# Nanobody recognition of a strand-and-loop surface on an Acinetobacter lipoprotein

The site on this Acinetobacter lipoprotein posed a mixed chemical problem. Its strands offered aliphatic and aromatic side chains, while the surrounding loops carried several carboxylates. A binder had to cover the nonpolar surface without stripping water from charges it could not compensate.

Target sequence: MKKLIFAGLCLSLSTLACAGAKESLVGKRLVLDLPDTECAGLSFAKNGKDAAMYAEMGQCQDPLPLRVKWLDDKTFILIEKVRTNNISPPRSYLYKVQSVNQHYVKLTQIWTGWGDSKDDTLGYYFK

Starting nanobody sequence: DVQLQASGGGSVQAGGSLRLSCVASQNLSIFLSMGWYRQVPGSQRERVALISKSGKYIAGSVEGRFTISRDNAKNSIYLQMNNLKPEDSAVYYCRAFLPRLYWGQGTQVTVSS

The predicted pose of the binder on its target:
């Protein structure tokens, strides 16, 4: 019965219309849901390998190019593609998809730095 | 974690100058942008000036009077405020963006006639 409920429930309504988290984000532009930001957010290329990070000012029109590596359906790493400093290796940003629907996504950035800091969960609108 | 310490506020007469400083607990190169916002009681925070690797932004209301700069060796950004006007009176907040927003505690600027 597990196979029937799994296939029937998800296939009948949810599976056929139910995208995984990765599939929901690939090819999309996310705009950060905060009132004090200009254009900040992320974009994911349709090829599933490239992404970009939008910050303020010139990066609204010329975003920071990134590689994306999906570790599983809900977990991905963004990695800098261009040198941003002369000291460190390319920085990486570890994210988990907390929730996603057709209008809104919550992403948690996992703290990978020194010390005990909290992970940071932010909401985004699809553009 | 990232901490931002803003300072340099105070009281001046119109036409005077102030220089705000914001010291970060981290190397400034980690931030995608940094800058200054201000807030008058009862109003929303408004963007005053931003600095990033790709350039600078200055709000039109203060263009020609305010200048933003960065000193990576001191992990600091500055807002030079010249020819101050009473309408510049506000709490000024330092902000850093590292896909995550960090705010300083604010510093009061008061400009009297």
């Amino acid at each position: 019965m597990k196979k029937l409920i799994f296939a029937g429930l998800c296939l009948s309504l949810s599976t056929l219309a139910c995208a995984g988290a990765k599939e929901s984000l690939v090819g999309k532009r996310l705009v950060l849901d905060l009132p004090d930001t200009e254009c900040a957010g992320l974009s994911f290329a349709k090829n599933g390998k490239d992404a970009a990070m939008y910050a303020e000012m010139g990066q609204c029109q010329d975003p920071l190019p990134l590689r994306v590596k999906w570790l599983d359906d809900k977990t991905f790493i963004l990695i800098e593609k261009v040198r941003t400093n002369n000291i460190s290796p390319p920085r990486s940003y570890l994210y988990k998809v907390q929730s996603v629907n057709q209008h809104y996504v919550k992403l948690t950035q996992i703290w990978t730095g020194w010390g005990d800091s909290k992970d940071d969960t932010l909401g985004y609108y699809f553009k | 974690d990232v901490q931002l310490q803003a300072s340099g506020g105070g009281s001046v007469q119109a036409g005077g100058s102030l220089r705000l400083s914001c010291v970060a607990s981290q190397n400034l190169s980690i931030f995608l942008s940094m800058g200054w916002y201000r807030q008058v009681p009862g109003s929303q925070r408004e963007r005053v000036a931003l600095i990033s690797k790709s350039g600078k932004y200055i709000a039109g209301s203060v263009e020609g009077r305010f200048t933003i700069s960065r000193d990576n060796a001191k992990n600091s950004i500055y807002l030079q405020m010249n020819n101050l006007k009473p309408e510049d009176s506000a709490v000024y907040y330092c902000r850093a963006f590292l896909p995550r927003l960090y705010w300083g505690q604010g510093t009061q600027v008061t400009v009297s006639s």

All structures and binding outcomes described here were computed, and none was measured. Residues are numbered sequentially along each chain, not by an antibody scheme, and belong to the nanobody unless marked as the target's. Each design was built on, and compared with, the best one so far, termed the baseline.

## The tip of CDR2

Our model suggested that G55H greatly enhanced recognition of the target. The glycine had only grazed target M57, whereas histidine packed against target Q61 and D62 and hydrogen-bonded to the latter. An imidazole can both cover surface and donate to a carboxylate, which probably suited this loop. Framework Q44 and R47 also gained contacts, and the design became the baseline.

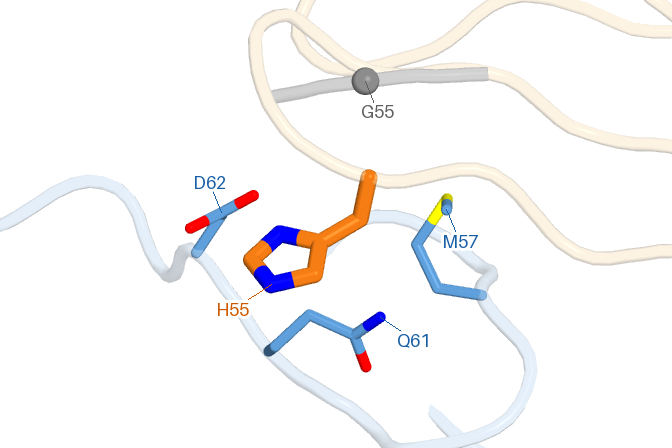
G55H beside target M57, Q61 and D62, with the old side chain in gray, the new one in orange and target residues in blue. Throughout, dashed lines are the polar contacts of just the one model drawn; a bond that most other predictions lack is treated as absent in the text.

Applied to this binder, S54W was predicted to be highly detrimental. Serine had hydrogen-bonded to target D62, which the tryptophan scarcely reached, and the salt bridge from R47 to target D36 also disappeared. The bulky indole was apparently a poor substitute for a compact hydroxyl.

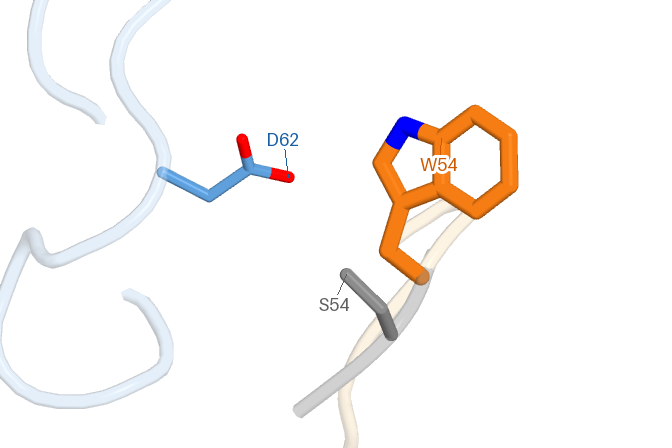
S54W beside target D62.

## The centre of the interface

For modelled binding, S33V in CDR1 was very harmful. Serine had lain at the fringe of target A55, E56 and M57. Valine packed on target A55, but L50 and S52 lost their packing on target E56 and M57, respectively. A branched side chain may have disturbed the fit against this loop.

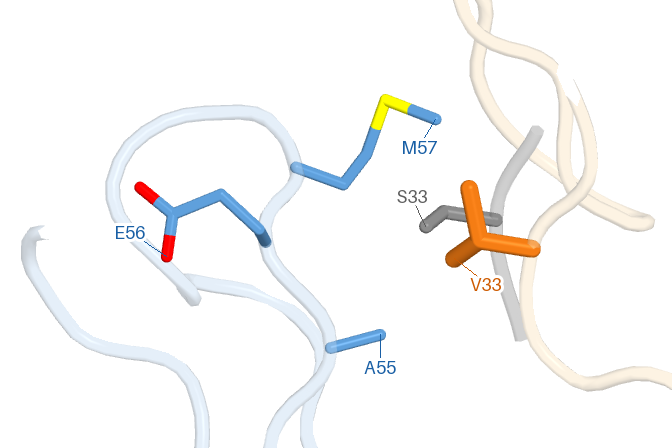
S33V beside target A55, E56 and M57.

Given L32F, also in CDR1, the design was expected to fall short of the baseline. Phenylalanine kept the leucine's contacts with target M53 and L64 and added target A55, yet Q44 and R47 lost interactions with target P35 and D36. The larger ring may have altered how the framework sat, at a cost that new bonds to target E56 did not repay.

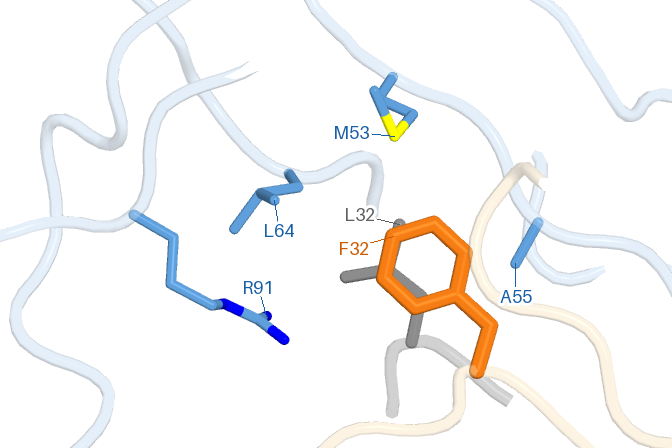
L32F among target M53, A55, L64 and R91.

With Y57K in CDR2, engagement was predicted to be impaired. Tyrosine had rested on target G58, while lysine formed a salt bridge with target E38 and packed on target M57. The pose shifted, however, and L32 left target L64. The new ion pair seemingly did not make up for the rearrangement.

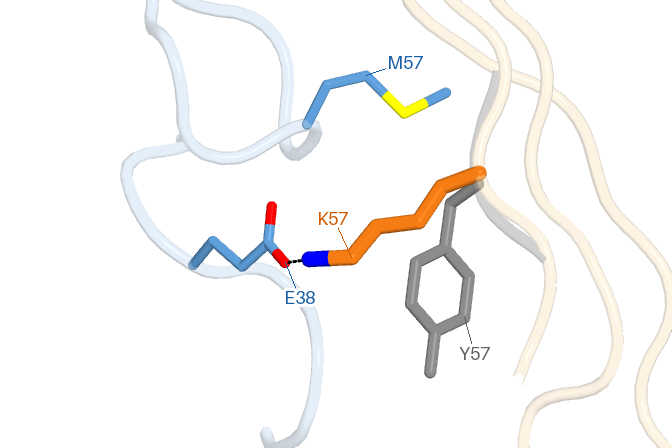
Y57K beside target E38 and M57, with the old binder laid onto the new pose.

Following F97V and Y102H in CDR3, the target was expected to be bound far worse than by the baseline, and the nanobody could not be placed reliably. F97 had packed on target L32 and A55, whereas Y102 had only brushed target W111. Lost aromatic packing at position 97 was a plausible cause, but neither mutation was tested alone.

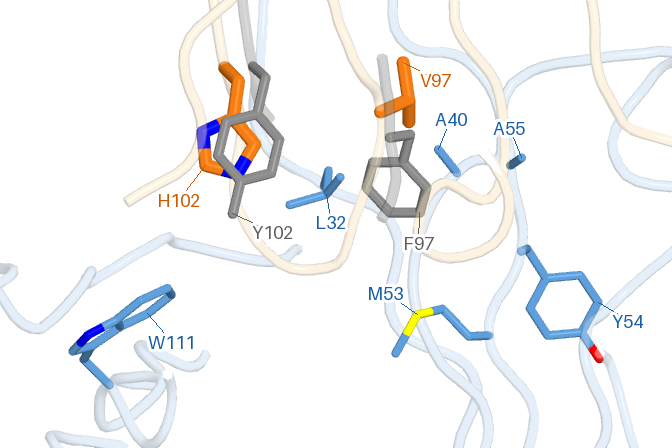
F97V and Y102H with target L32, A40, M53, Y54, A55 and W111.

The model suggested that S33T hindered recognition. Like serine, threonine made only glancing contact with target A55 and E56, and S52 again lost its packing on target M57. Because threonine retains a hydroxyl, the branching it shares with valine was the likelier common liability.

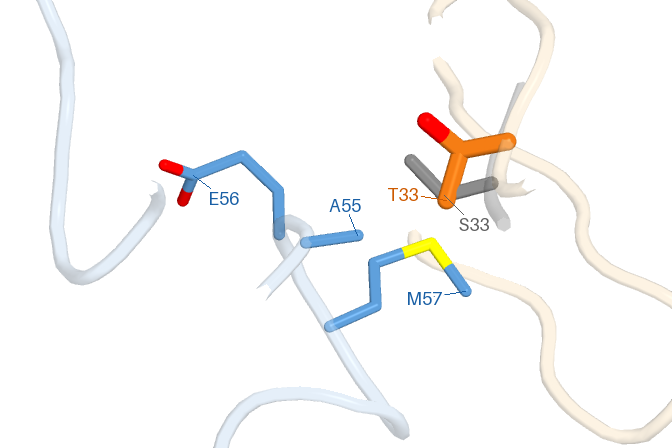
S33T beside target A55, E56 and M57.

## The serines of CDR2

S54D was predicted to be detrimental to binding. The hydrogen bond to target D62 vanished, and aspartate found no stable partner. Replacing a donor with a negative charge beside another carboxylate presumably introduced repulsion.

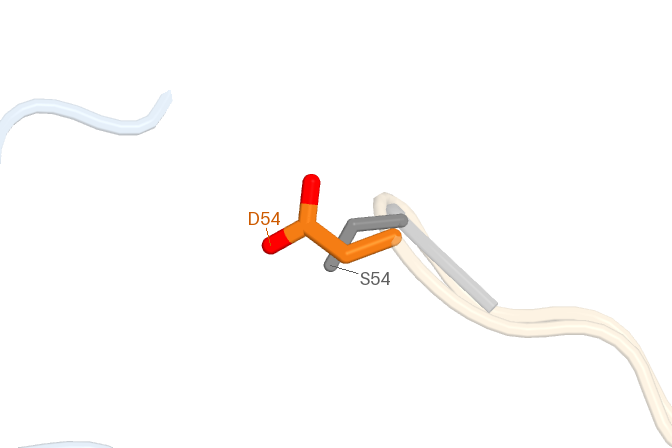
S54D, with the old binder laid onto the new pose and no target residue near enough to be drawn.

For computed binding, S52H was harmful. Serine had packed on target M57 and hydrogen-bonded to target D62. Histidine packed on target A55 and M57 but lost that bond, as did the nearby S54. The ring appeared to gain packing at the expense of the polar network around the aspartate.

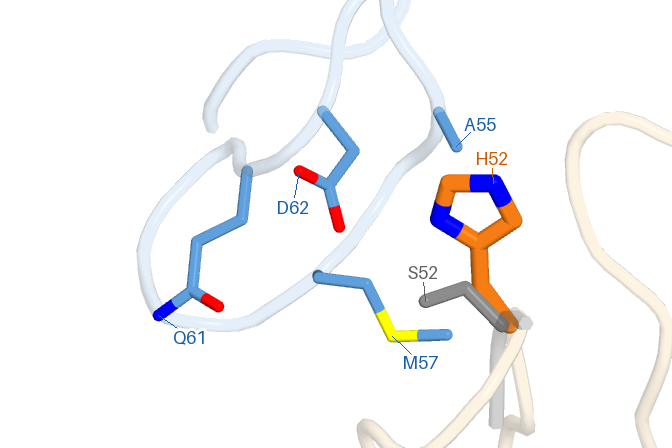
S52H among target A55, M57, Q61 and D62.

## CDR3 and its neighbouring loops

Given P99A and L101I in CDR3, the design was expected to surpass the baseline. Both positions kept their partners: target M53 and Y93 for residue 99, and target L34 for residue 101. Meanwhile, L98 gained packing on target R91 and Y93, and L32 on target A55. The loop may have settled more closely onto the strands, although neither mutation could be credited individually. Both were carried forward.

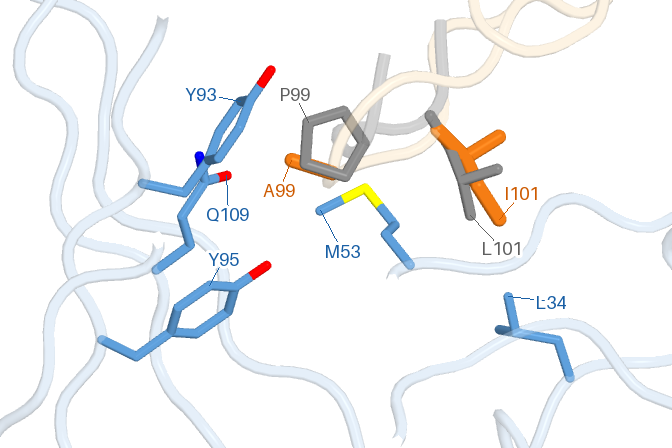
P99A and L101I with target L34, M53, Y93, Y95 and Q109.

If the binder took on L32P, its engagement was predicted to be severely impaired, with no dependable pose. Leucine had spanned target M53, A55 and L64. Proline has less reach and constrains the backbone, so it probably compromised both this packing and the shape of CDR1.

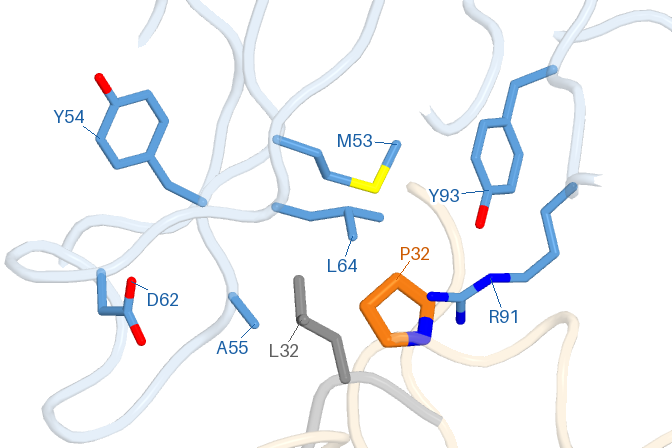
L32P with target M53, Y54, A55, D62, L64, R91 and Y93.

Following H55L and R100T, modelled binding was far worse, and the complex could not be modelled with confidence. Leucine could not reproduce the histidine's hydrogen bond to target D62. Threonine lacked the reach of R100, which had bonded to target Q109 and the backbone of target K118 while packing on target W111 and D120. Either loss could have been responsible.

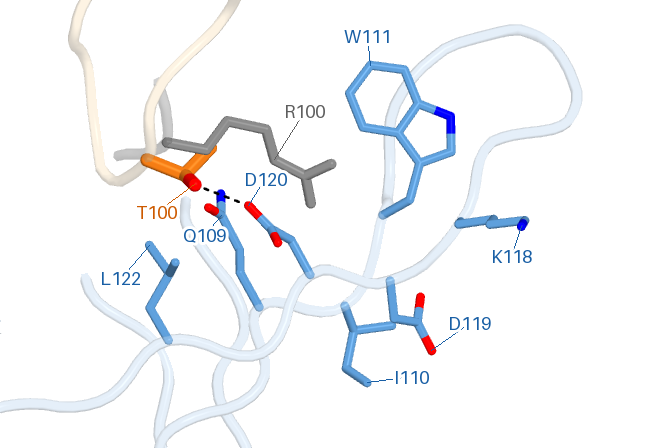
R100T with target Q109, I110, W111, K118, D119, D120 and L122.

## The CDR1 rim

Our model suggested that S29D enhanced recognition. Serine had made no persistent contact, and aspartate only skirted target T84, N85 and I87. However, I30 now packed on target I87, and K53 hydrogen-bonded to the backbone of target T84. The benefit thus seemed indirect, perhaps arising from the positioning of CDR1. This design became the baseline.

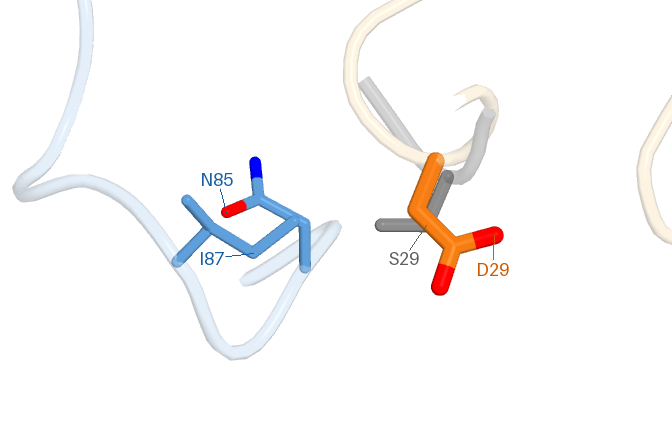
S29D beside target N85 and I87.

Applied to this new baseline, D29G was predicted to be detrimental. Glycine made no lasting contact, N27 and I30 left target I87, and K53 lost its bond to target T84. This reversal supported the inference that aspartate, unlike serine or glycine, helped hold the rim against the target.

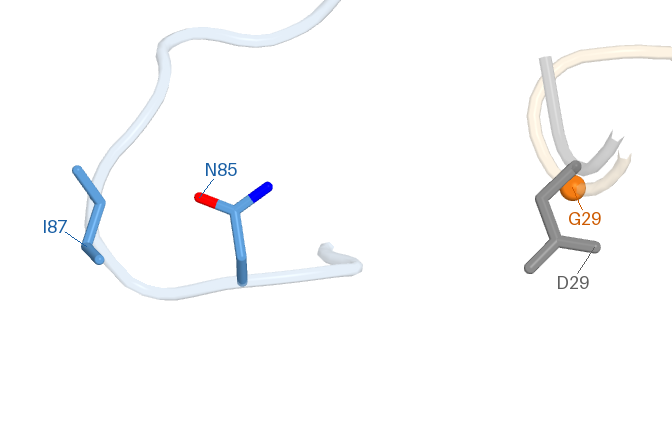
D29G beside target N85 and I87.

## The flanks of CDR3 and CDR2

For predicted binding, L98A together with the reversion I101L was inconsequential. Alanine gave up most of the leucine's packing on target R91 and Y93, while residue 101 stayed on target L34. These positions appeared tolerant, although opposing effects could have cancelled. The baseline was retained.

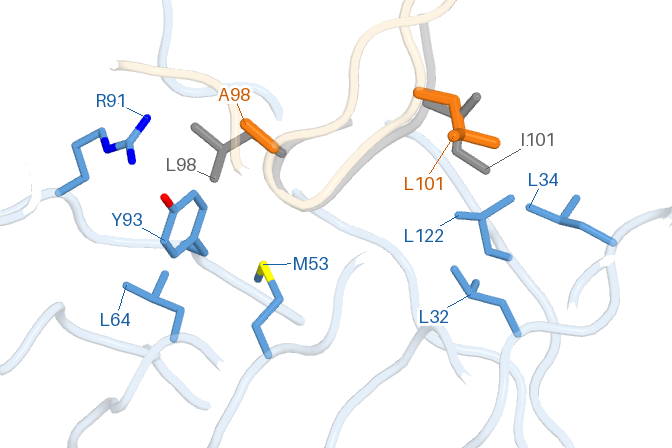
L98A and I101L with target L32, L34, M53, L64, R91, Y93 and L122.

Given K56T in CDR2, the design was expected roughly to equal the baseline, and it was not carried forward. Both side chains were marginal to target M57, and no other contact changed. The lysine's charge apparently contributed little.

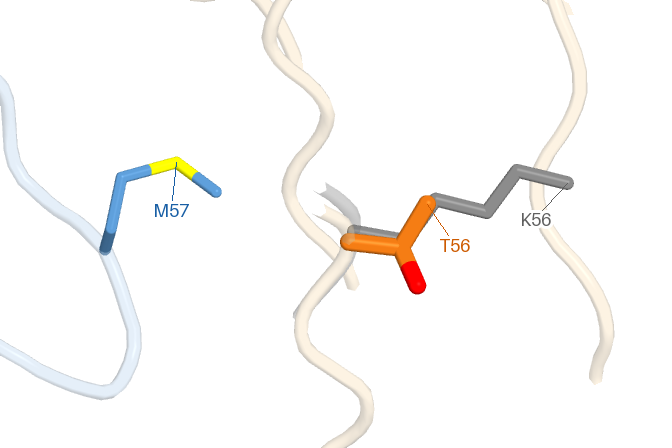
K56T beside target M57.

With I51L and H55Q in CDR2, engagement was predicted to be greatly impaired. Residue 51 remained peripheral to target M57. Glutamine bonded to the backbone of target G58 in place of the histidine's contacts with target Q61 and D62, and R47 lost packing on target E38 and E56. This pointed toward position 55, though an effect of I51L on loop shape could not be excluded.

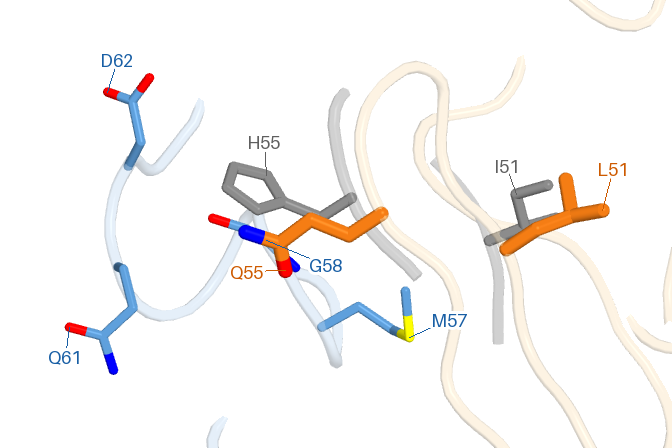
H55Q and I51L with target M57, G58, Q61 and D62.

Following S54T, the target was expected to be bound about as well as by the baseline, which stayed in place. Threonine preserved the serine's hydrogen bond to target D62. Set against tryptophan and aspartate, this suggested that the position called for a small hydroxyl donor.

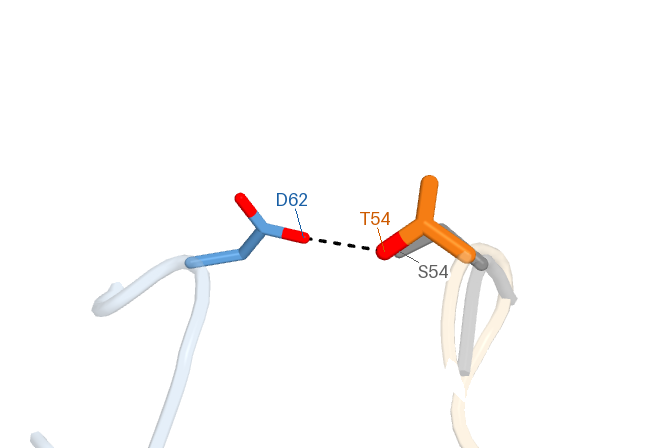
S54T beside target D62.

## Requirements of the site

The best design overall carried S29D, G55H, P99A and L101I. Its interface was modelled with confidence, and it was predicted to bind far better than the starting nanobody.

Final nanobody sequence: DVQLQASGGGSVQAGGSLRLSCVASQNLDIFLSMGWYRQVPGSQRERVALISKSHKYIAGSVEGRFTISRDNAKNSIYLQMNNLKPEDSAVYYCRAFLARIYWGQGTQVTVSS

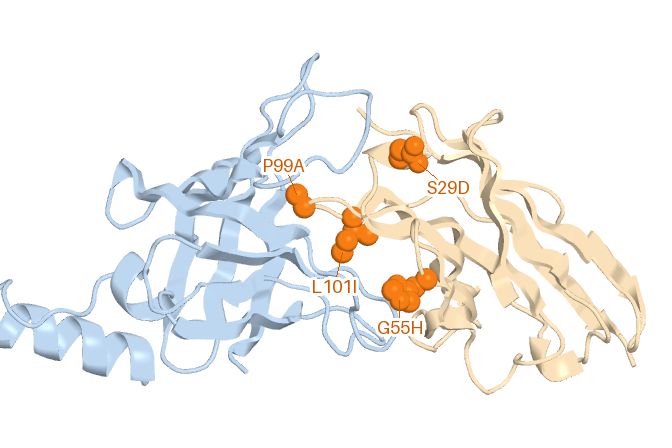
The final complex, with the target in pale blue, the binder in pale orange and side chains differing from the start as orange spheres.

The predictions favored a nonpolar centre, with L32 and F97 covering the patch around target M53 and A55, and A99 and I101 alongside on target Y93 and L34. At target D62 they favored compact donors: histidine at position 55 and serine or threonine at 54. They also preferred serine at 33 and 52, tyrosine at 57 and aspartate at 29. Two arginines flanked the modelled interface, R47 pairing with target D36, E38 and E56, and R100 reaching target Q109 and K118, although neither was tested in isolation. Position 56, and possibly 98, tolerated change.

The predictions disfavored proline or phenylalanine at 32, branching at 33, bulky rings at 52 or 54, and a negative charge facing target D62. Above all, they argued against local gains in packing or ion pairing that displaced contacts elsewhere on the site.